Interviewer: The target is the HEPN AbiU2-like domain-containing protein from Marinobacter adhaerens: MLVRNTRTGEQLDLEGSVAERWHHSCSPWTYGWKSKINPTGYNFSEIEPESMHQFWNNNMAFVRSALIARQLSASIKELGVTNIIWTQLINSSYTTAVIEWCKAYGTNNEEFHWKKVFGENSSFITDLSWELNLTKDDLERYRVAMTEARSKRIAHSNMDGEAEIKLPQFDTAINMARATHALVIELIPRIPTEPNEIYRLNPPNFESWITHLQDSISSTIPDALAATKNVVFER

The starting nanobody, numbered sequentially along its chain, is: QVQLQESGGGLVQAGGSLRLSCKASGITVRSATMTWYRQAPGKERELVALIYIGGKTYTVDSVKGRFTISRDNVQNTVYLEMNNLKPEDTAVYYCNAWNALSDKHYWGQGTQVTVSS

Structure prediction before any mutation:
């Protein structure tokens, strides 16, 4: 099956089980179709399927924690809740979001960091930079800010600290998860694995998943907060 | 792109009723927390009522039982039904849209409500 990378102009003749897996993925390559990856920038035989699966799971865990933290923070203000347990959970959710994001993109000592999953010299970060329309320097500055935020939150354990603990805007990190989903969909069919494994490795449709997540947190969190509105805890 | 347009304000005597409307475009009211705020002269803007994405509502204590927020997903419009109005309800009323995904607040231009004694 002949396909063209509309970003780079590269042509590939996909064959056998690779062509079959590519046809089953959400992002098939076809002539004139815009590709999101540079396939020559990967060693697909060295990508462990389970490691890629866990890498994507860490992205979803980040998004989940980020949206929970945002909904809690907004709703606690709206409902006038003063319960310190919820304040602690808000702070814990922000900390978890930063930690989960850093497992994928932070320092390369994490088991499922993108450098370990795709290779340090892979095109992954370049493809991500292209998909986000950000320079690699922009991504590096964001990575440094997130890893610094993680270090400060781990070293600084108080819930009563100054408002000086500055978190980067999560919009960039959420967009990275969205872009990563788009890249992973194109990468999966090229990984040598059994055909029945490819269905297990496919991530869910990102936009459907994040919409459902948002509906769930918006219908759940306000009710939980409201149920404790008049509960006051000593510090 | 995202626009919120309030209407239905005006002058009413104490004890009267008004229904405010907030028509949205560029965003679906079902996909956002929709909130009514008000700001009286010389005062801080304050939350009045909201409706969450899932349809649950919250109304602050000072207007509870008098104001009701509702949503029409077909008309893409949010309403604030205000009954038993008091002079202290006099303010500019603003519609707001927010959700956790975008973490952006969108505001309308406001509609004046004046309650005379």
């Amino acid at each position: 099956m002949l396909v063209r990378n509309t970003r780079t102009g590269e042509q590939l003749d996909l064959e056998g089980s690779v062509a079959e897996r590519w046809h089953h993925s959400c992002s098939p390559w076809t002539y004139g179709w815009k590709s999101k990856i540079n396939p020559t920038g990967y060693n697909f035989s060295e990508i462990e399927p389970e490691s890629m699966h866990q890498f994507w799971n860490n992205n979803m865990a980040f998004v989940r924690s980020a949206l929970i933290a945002r909904q809690l923070s907004a709703s606690i203000k709206e409902l006038g809740v003063t319960n310190i347990i919820w304040t602690q959970l808000i702070n814990s959710s922000y900390t978890t979001a930063v930690i989960e994001w850093c497992k994928a993109y932070g320092t390369n000592n994490e088991e499922f960091h993108w450098k370990k999953v795709f290779g340090e010299n892979s095109s992954f970060i370049t493809d991500l930079s292209w998909e986000l329309n950000l320079t690699k320097d922009d991504l590096e500055r964001y990575r440094v800010a997130m890893t610094e935020a993680r270090s400060k939150r781990i070293a600084h354990s108080n819930m009563d600290g100054e408002a000086e603990i500055k978190l980067p805007q999560f919009d960039t990190a959420i967009n990275m998860a969205r872009a990563t989903h788009a890249l992973v969909i194109e990468l999966i069919p090229r990984i040598p694995t059994e055909p029945n494994e490819i269905y297990r490795l496919n991530p869910p449709n990102f936009e459907s998943w994040i919409t459902h997540l948002q509906d769930s947190i918006s219908s759940t969190i306000p009710d939980a907060l409201a149920a404790t509105k008049n509960v006051v805890f000593e510090r | 792109q995202v626009q919120l347009q309030e209407s239905g304000g005006g002058l009413v005597q104490a004890g009267g009723s008004l229904r405010l409307s907030c028509k949205a475009s560029g965003i679906t009211v079902r996909s956002a927390t929709m909130t009514w705020y008000r700001q009286a002269p010389g005062k801080e803007r304050e939350l009045v009522a909201l409706i969450y994405i899932g349809g649950k509502t919250y109304t602050v204590d000072s207007v509870k039982g008098r104001f009701t927020i509702s949503r029409d997903n077909v008309q893409n419009t949010v309403y604030l039904e205000m009954n038993n109005l008091k002079p202290e309800d006099t303010a500019v009323y603003y519609c707001n849209a927010w959700n956790a995904l975008s973490d952006k607040h969108y505001w309308g231009q406001g509609t004046q409500v004046t309650v005379s004694s």

Designer: All structures and binding outcomes here are computational predictions, and none has been measured.

Interviewer: What happens with Gly54 to Thr, in the binder's CDR2?

Designer: It gives a predicted loss. Glycine only grazes the target's Ser218. Threonine rests against the adjacent Ser219, but the binder's Ile53 loses its backbone hydrogen bond to Ser218. A branched side chain may restrict a loop shape that glycine allows.

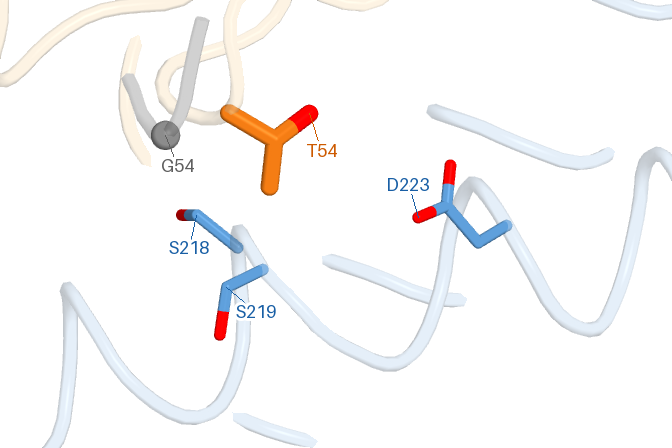
Gly54 to Thr near the target's Ser218 and Ser219, with the old side chain gray, the new one orange and target residues blue. Each close-up shows one of several predicted models, with close polar atoms joined by dashes; only those that persist from model to model count as bonds in the text.

Interviewer: And its neighbor, Ile53 to Tyr?

Designer: The modelled interface deteriorates. Isoleucine lies against the target's Gln214, Asp215 and Ser218, while tyrosine keeps only the Asp215 contact and loses the backbone bond to Ser218. The ring probably fits this helix surface less closely.

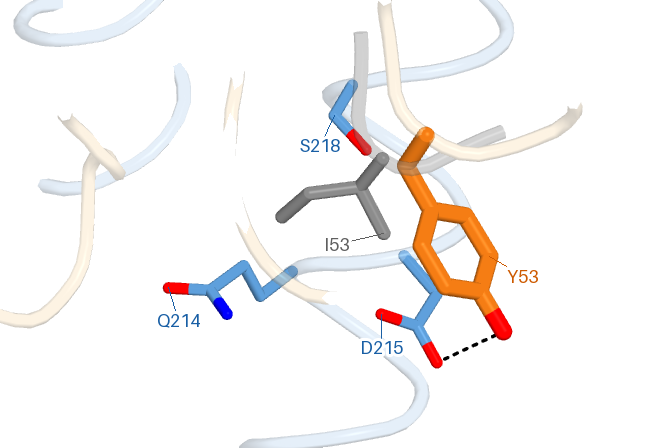
Ile53 to Tyr beside the target's Gln214, Asp215 and Ser218.

Interviewer: In CDR3, what does Ala100 to His do?

Designer: The predicted loss is large. Alanine touches the target's Leu67, and its backbone hydrogen-bonds to the target's Arg70. With histidine there is no reliable binding pose, so crowding by the ring is only a possible explanation.

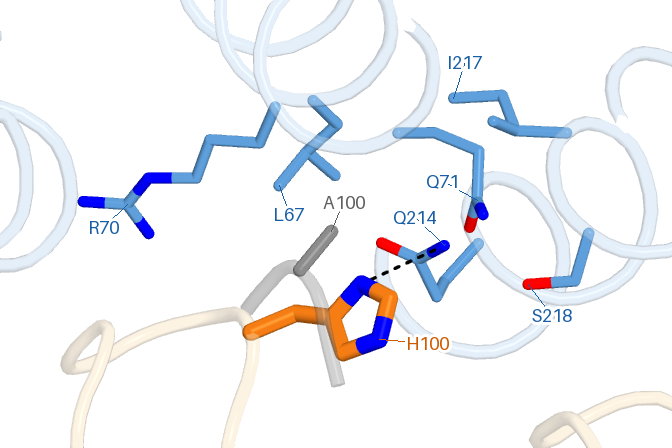
Ala100 to His near the target's Leu67, Arg70 and Gln214.

Interviewer: How about Lys56 to Tyr, in CDR2?

Designer: That brings a predicted gain, and the variant becomes the baseline. Lysine's salt bridge with the target's Asp223 goes, and tyrosine lies against the target's Ala226. The binder's Tyr52 also gains a hydrogen bond to the target's Ser75 and packing with Ser75 and Leu79. That closer fit seems to outweigh the lost charge pair.

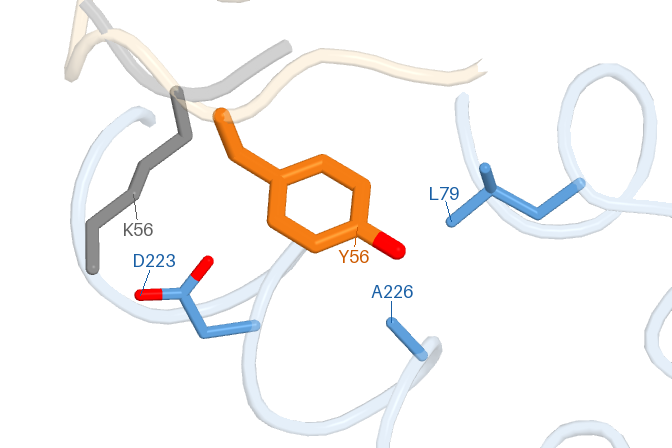
Lys56 to Tyr among the target's Leu79, Asp223 and Ala226.

Interviewer: What comes of Ala100 to Leu?

Designer: A predicted loss. Leucine keeps alanine's contacts and adds packing with the target's Arg70, Gln71 and Gln214, while the binder's Leu101 reaches the target's Leu67 and Ile174. However, in CDR2, Tyr52 loses its packing with Ser75 and Leu79, and Ile53 with Gln214. Extra bulk in one loop may unseat the other.

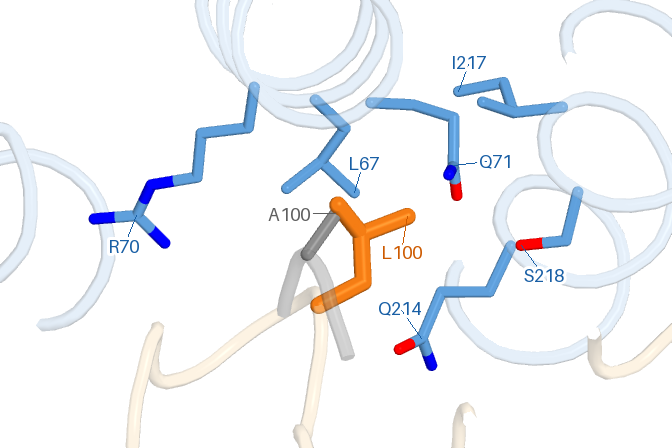
Ala100 to Leu among the target's Leu67, Arg70, Gln71 and Gln214.

Interviewer: And Leu101 to His, next along CDR3?

Designer: The modelled interface deteriorates sharply. Leucine sits against the target's Ile210, with backbone hydrogen bonds to the target's Arg70 and Gln214. Histidine yields no trustworthy pose, perhaps because a polar ring is a poor partner for Ile210.

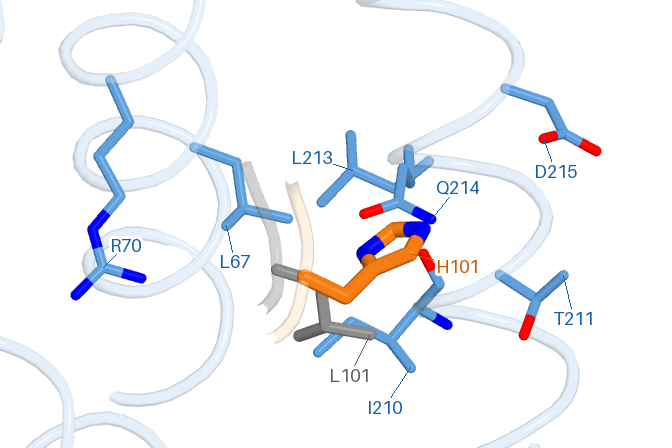
Leu101 to His, overlaid on the earlier design's pose, near the target's Arg70, Ile210 and Gln214.

Interviewer: What about Trp98 to Tyr, also in CDR3?

Designer: A large predicted loss follows. Tryptophan covers the target's Gln71 and Ala74, whereas tyrosine reaches only Ala74. The binder's Ile53 also slips away from the target's Gln214. The smaller ring apparently spans too little of the helix.

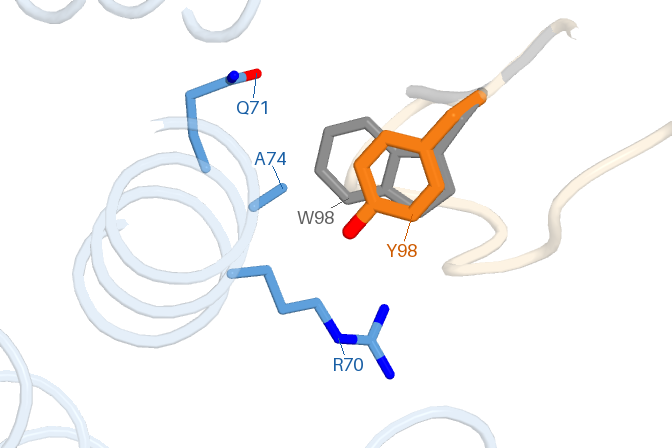
Trp98 to Tyr beside the target's Arg70, Gln71 and Ala74.

Interviewer: How does Leu101 to Ile fare?

Designer: The modelled interface improves, so this change joins Tyr56 in the baseline. Isoleucine retains leucine's backbone bonds and Ile210 contact, and adds packing against the target's Gln214. In the binder's CDR1, Ser31 gains a backbone hydrogen bond to Gln214 too. Branching nearer the backbone seems to fit better while keeping the side chain hydrophobic.

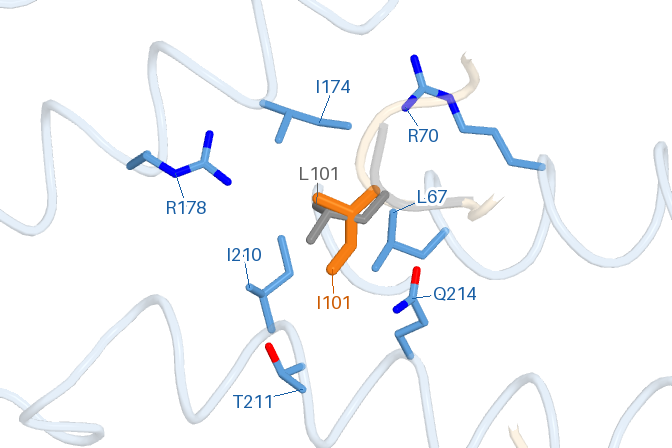
Leu101 to Ile near the target's Arg70, Ile210 and Gln214.

Interviewer: From there, what does Ile101 to Thr do?

Designer: It causes a large predicted loss. Where isoleucine nestles against the target's Ile210 and Gln214, threonine gives no dependable pose. It branches similarly but is smaller and polar, suggesting that this site needs hydrophobic bulk as well as shape.

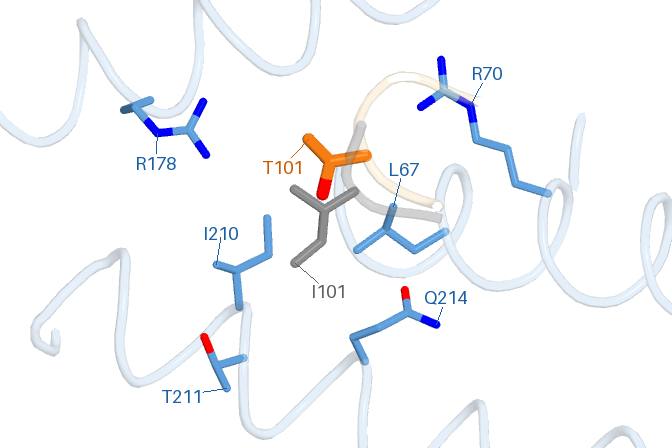
Ile101 to Thr near the target's Arg70, Ile210 and Gln214.

Interviewer: And Ser31 to Lys, in CDR1?

Designer: The prediction is essentially unchanged, and the baseline keeps serine. The backbone hydrogen bond to the target's Gln214 gives way to lysine lying against the target's Thr211. The exchange appears roughly even.

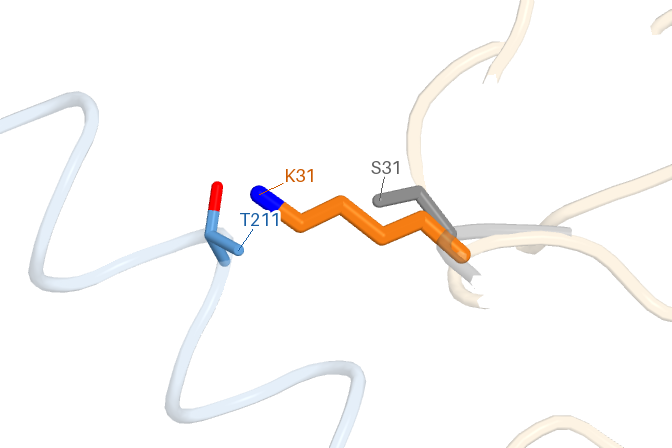
Ser31 to Lys beside the target's Thr211.

Interviewer: What happens with Asp103 to Arg, in CDR3?

Designer: The modelled interface deteriorates severely. Aspartate rests against the target's Arg70 and forms a salt bridge with it. The arginine variant has no credible pose, plausibly because like charges now face each other.

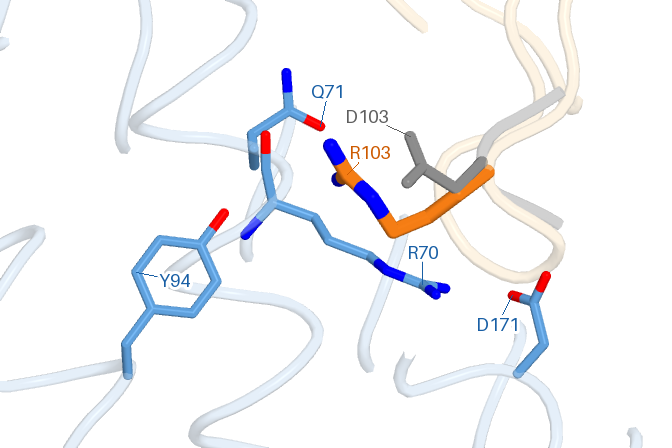
Asp103 to Arg, overlaid on the earlier design's pose, near the target's Arg70 and Gln71.

Interviewer: How about Tyr52 to His, in CDR2?

Designer: The result is a large predicted loss. Tyrosine hydrogen-bonds to the target's Ser75 and Glu78 and fits against Ser75, Leu79 and Pro222. With histidine, the binder's placement is uncertain. The shorter ring probably cannot supply both that polar reach and that packing.

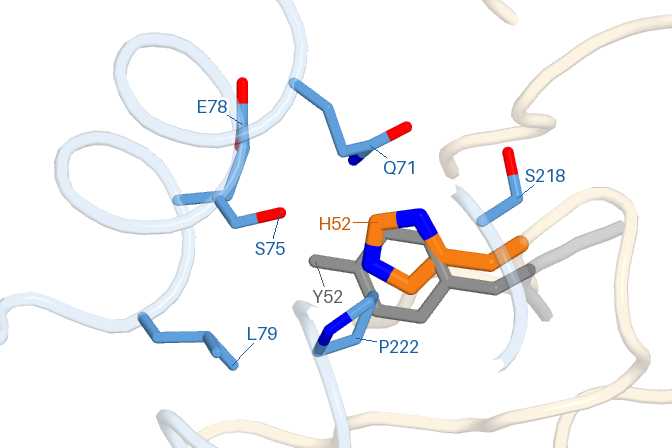
Tyr52 to His among the target's Ser75, Glu78, Leu79 and Pro222.

Interviewer: And Ile53 to Arg?

Designer: Here the modelled interface deteriorates greatly. Arginine keeps isoleucine's packing partners and adds a salt bridge with the target's Asp215, but the backbone bond to Ser218 disappears, as it does with tyrosine. That bond may matter, though the contacts do not explain the size of the loss.

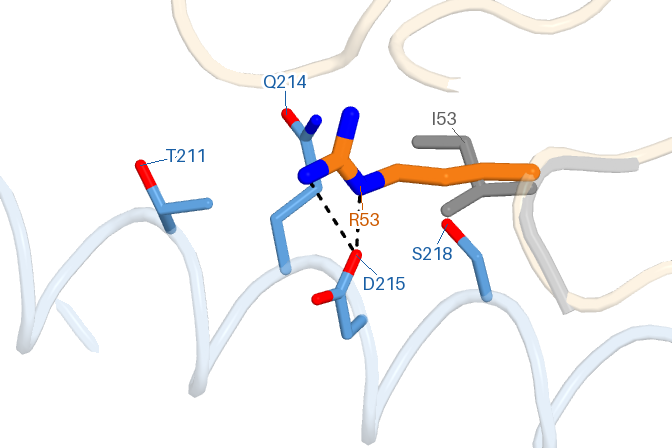
Ile53 to Arg beside the target's Gln214, Asp215 and Ser218.

Interviewer: What comes of Trp98 to His?

Designer: The predicted loss is steep. In this baseline, tryptophan stretches across the target's Arg70, Gln71 and Ala74, and histidine leaves no convincing pose. Together with the tyrosine variant, this suggests that the broad indole surface matters.

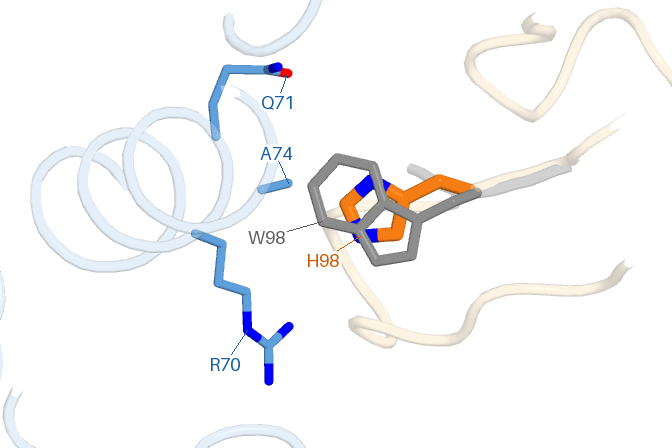
Trp98 to His beside the target's Arg70, Gln71 and Ala74.

Interviewer: How does Tyr56 to His compare?

Designer: It comes out as a predicted loss. Tyrosine now contacts the target's Asp223 and Ala226. Histidine stays against Asp223 and hydrogen-bonds to it, but misses Ala226, and the binder's Tyr52 loses its packing with Ser75 and Leu79. As with lysine, a polar link to Asp223 seems worth less than tyrosine's fit.

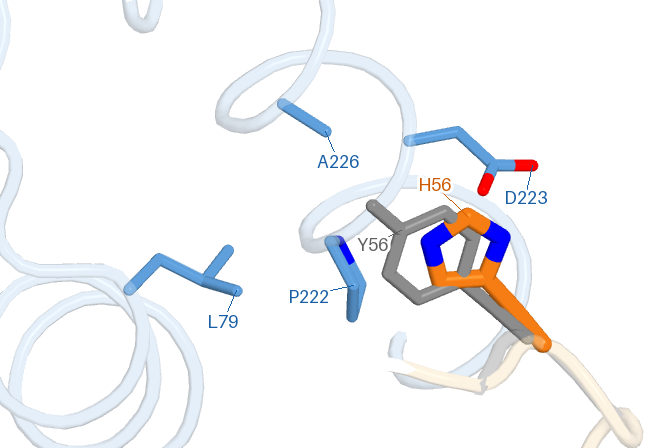
Tyr56 to His among the target's Leu79, Asp223 and Ala226.

Interviewer: And Tyr58 to His, also in CDR2?

Designer: The modelled interface holds about level, and tyrosine stays. Both rings touch the target's Leu79. Histidine swaps tyrosine's hydrogen bond to the target's Lys229 for one to the target's Glu78 backbone, which may compensate.

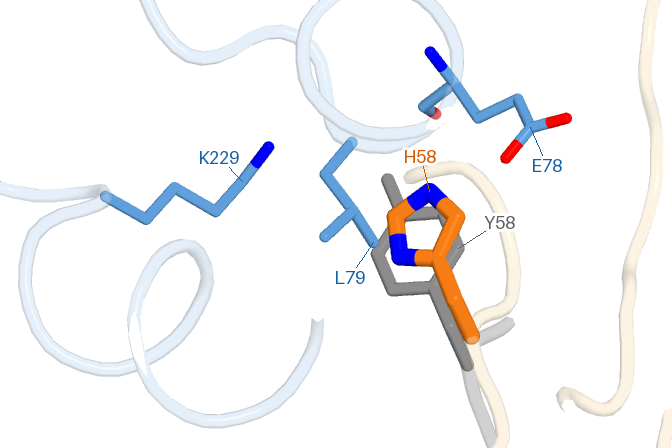
Tyr58 to His near the target's Glu78, Leu79 and Lys229.

Interviewer: Which design comes out best overall?

Designer: The one carrying Lys56 to Tyr and Leu101 to Ile, a predicted gain over the start with a confidently modelled interface. Its sequence is: QVQLQESGGGLVQAGGSLRLSCKASGITVRSATMTWYRQAPGKERELVALIYIGGYTYTVDSVKGRFTISRDNVQNTVYLEMNNLKPEDTAVYYCNAWNAISDKHYWGQGTQVTVSS

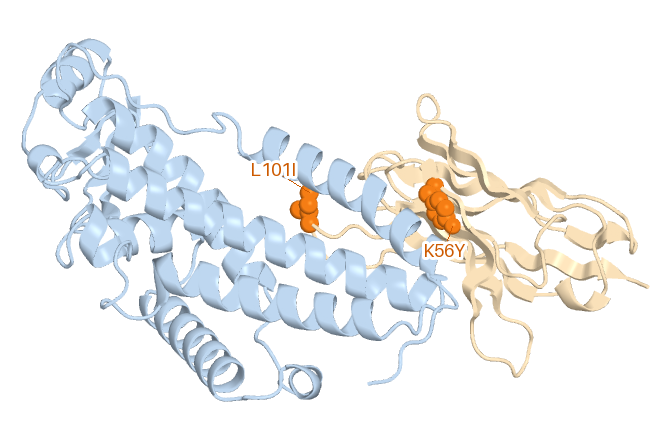
The final complex, with the target pale blue, the binder pale orange and the side chains that differ from the start as orange spheres.

Interviewer: What does this target want from a binder?

Designer: The predictions favor a close fit of CDR2 and CDR3 against its mostly helical site. In CDR3, that means broad Trp98 over the target's Arg70, Gln71 and Ala74, small Ala100 by Leu67, hydrophobic Ile101 against Ile210 and Gln214, and acidic Asp103 facing Arg70.

In CDR2, they favor Tyr52 reaching the target's Ser75 and Glu78, Ile53 with its backbone bond to Ser218, flexible Gly54, and Tyr56 against Asp223 and Ala226. Binder positions 31 and 58 tolerate the alternatives tried. The binder's Arg30 pairs with the target's Asp215, and framework Leu47 and CDR2 Leu50 touch Glu78, but none of these is varied.

The predictions argue against extra bulk at binder positions 53, 54 and 100, smaller rings at 52, 56 and 98, polar side chains at 101, and a positive charge at 103. They favor a new contact mainly when the surrounding packing and backbone hydrogen bonds survive it.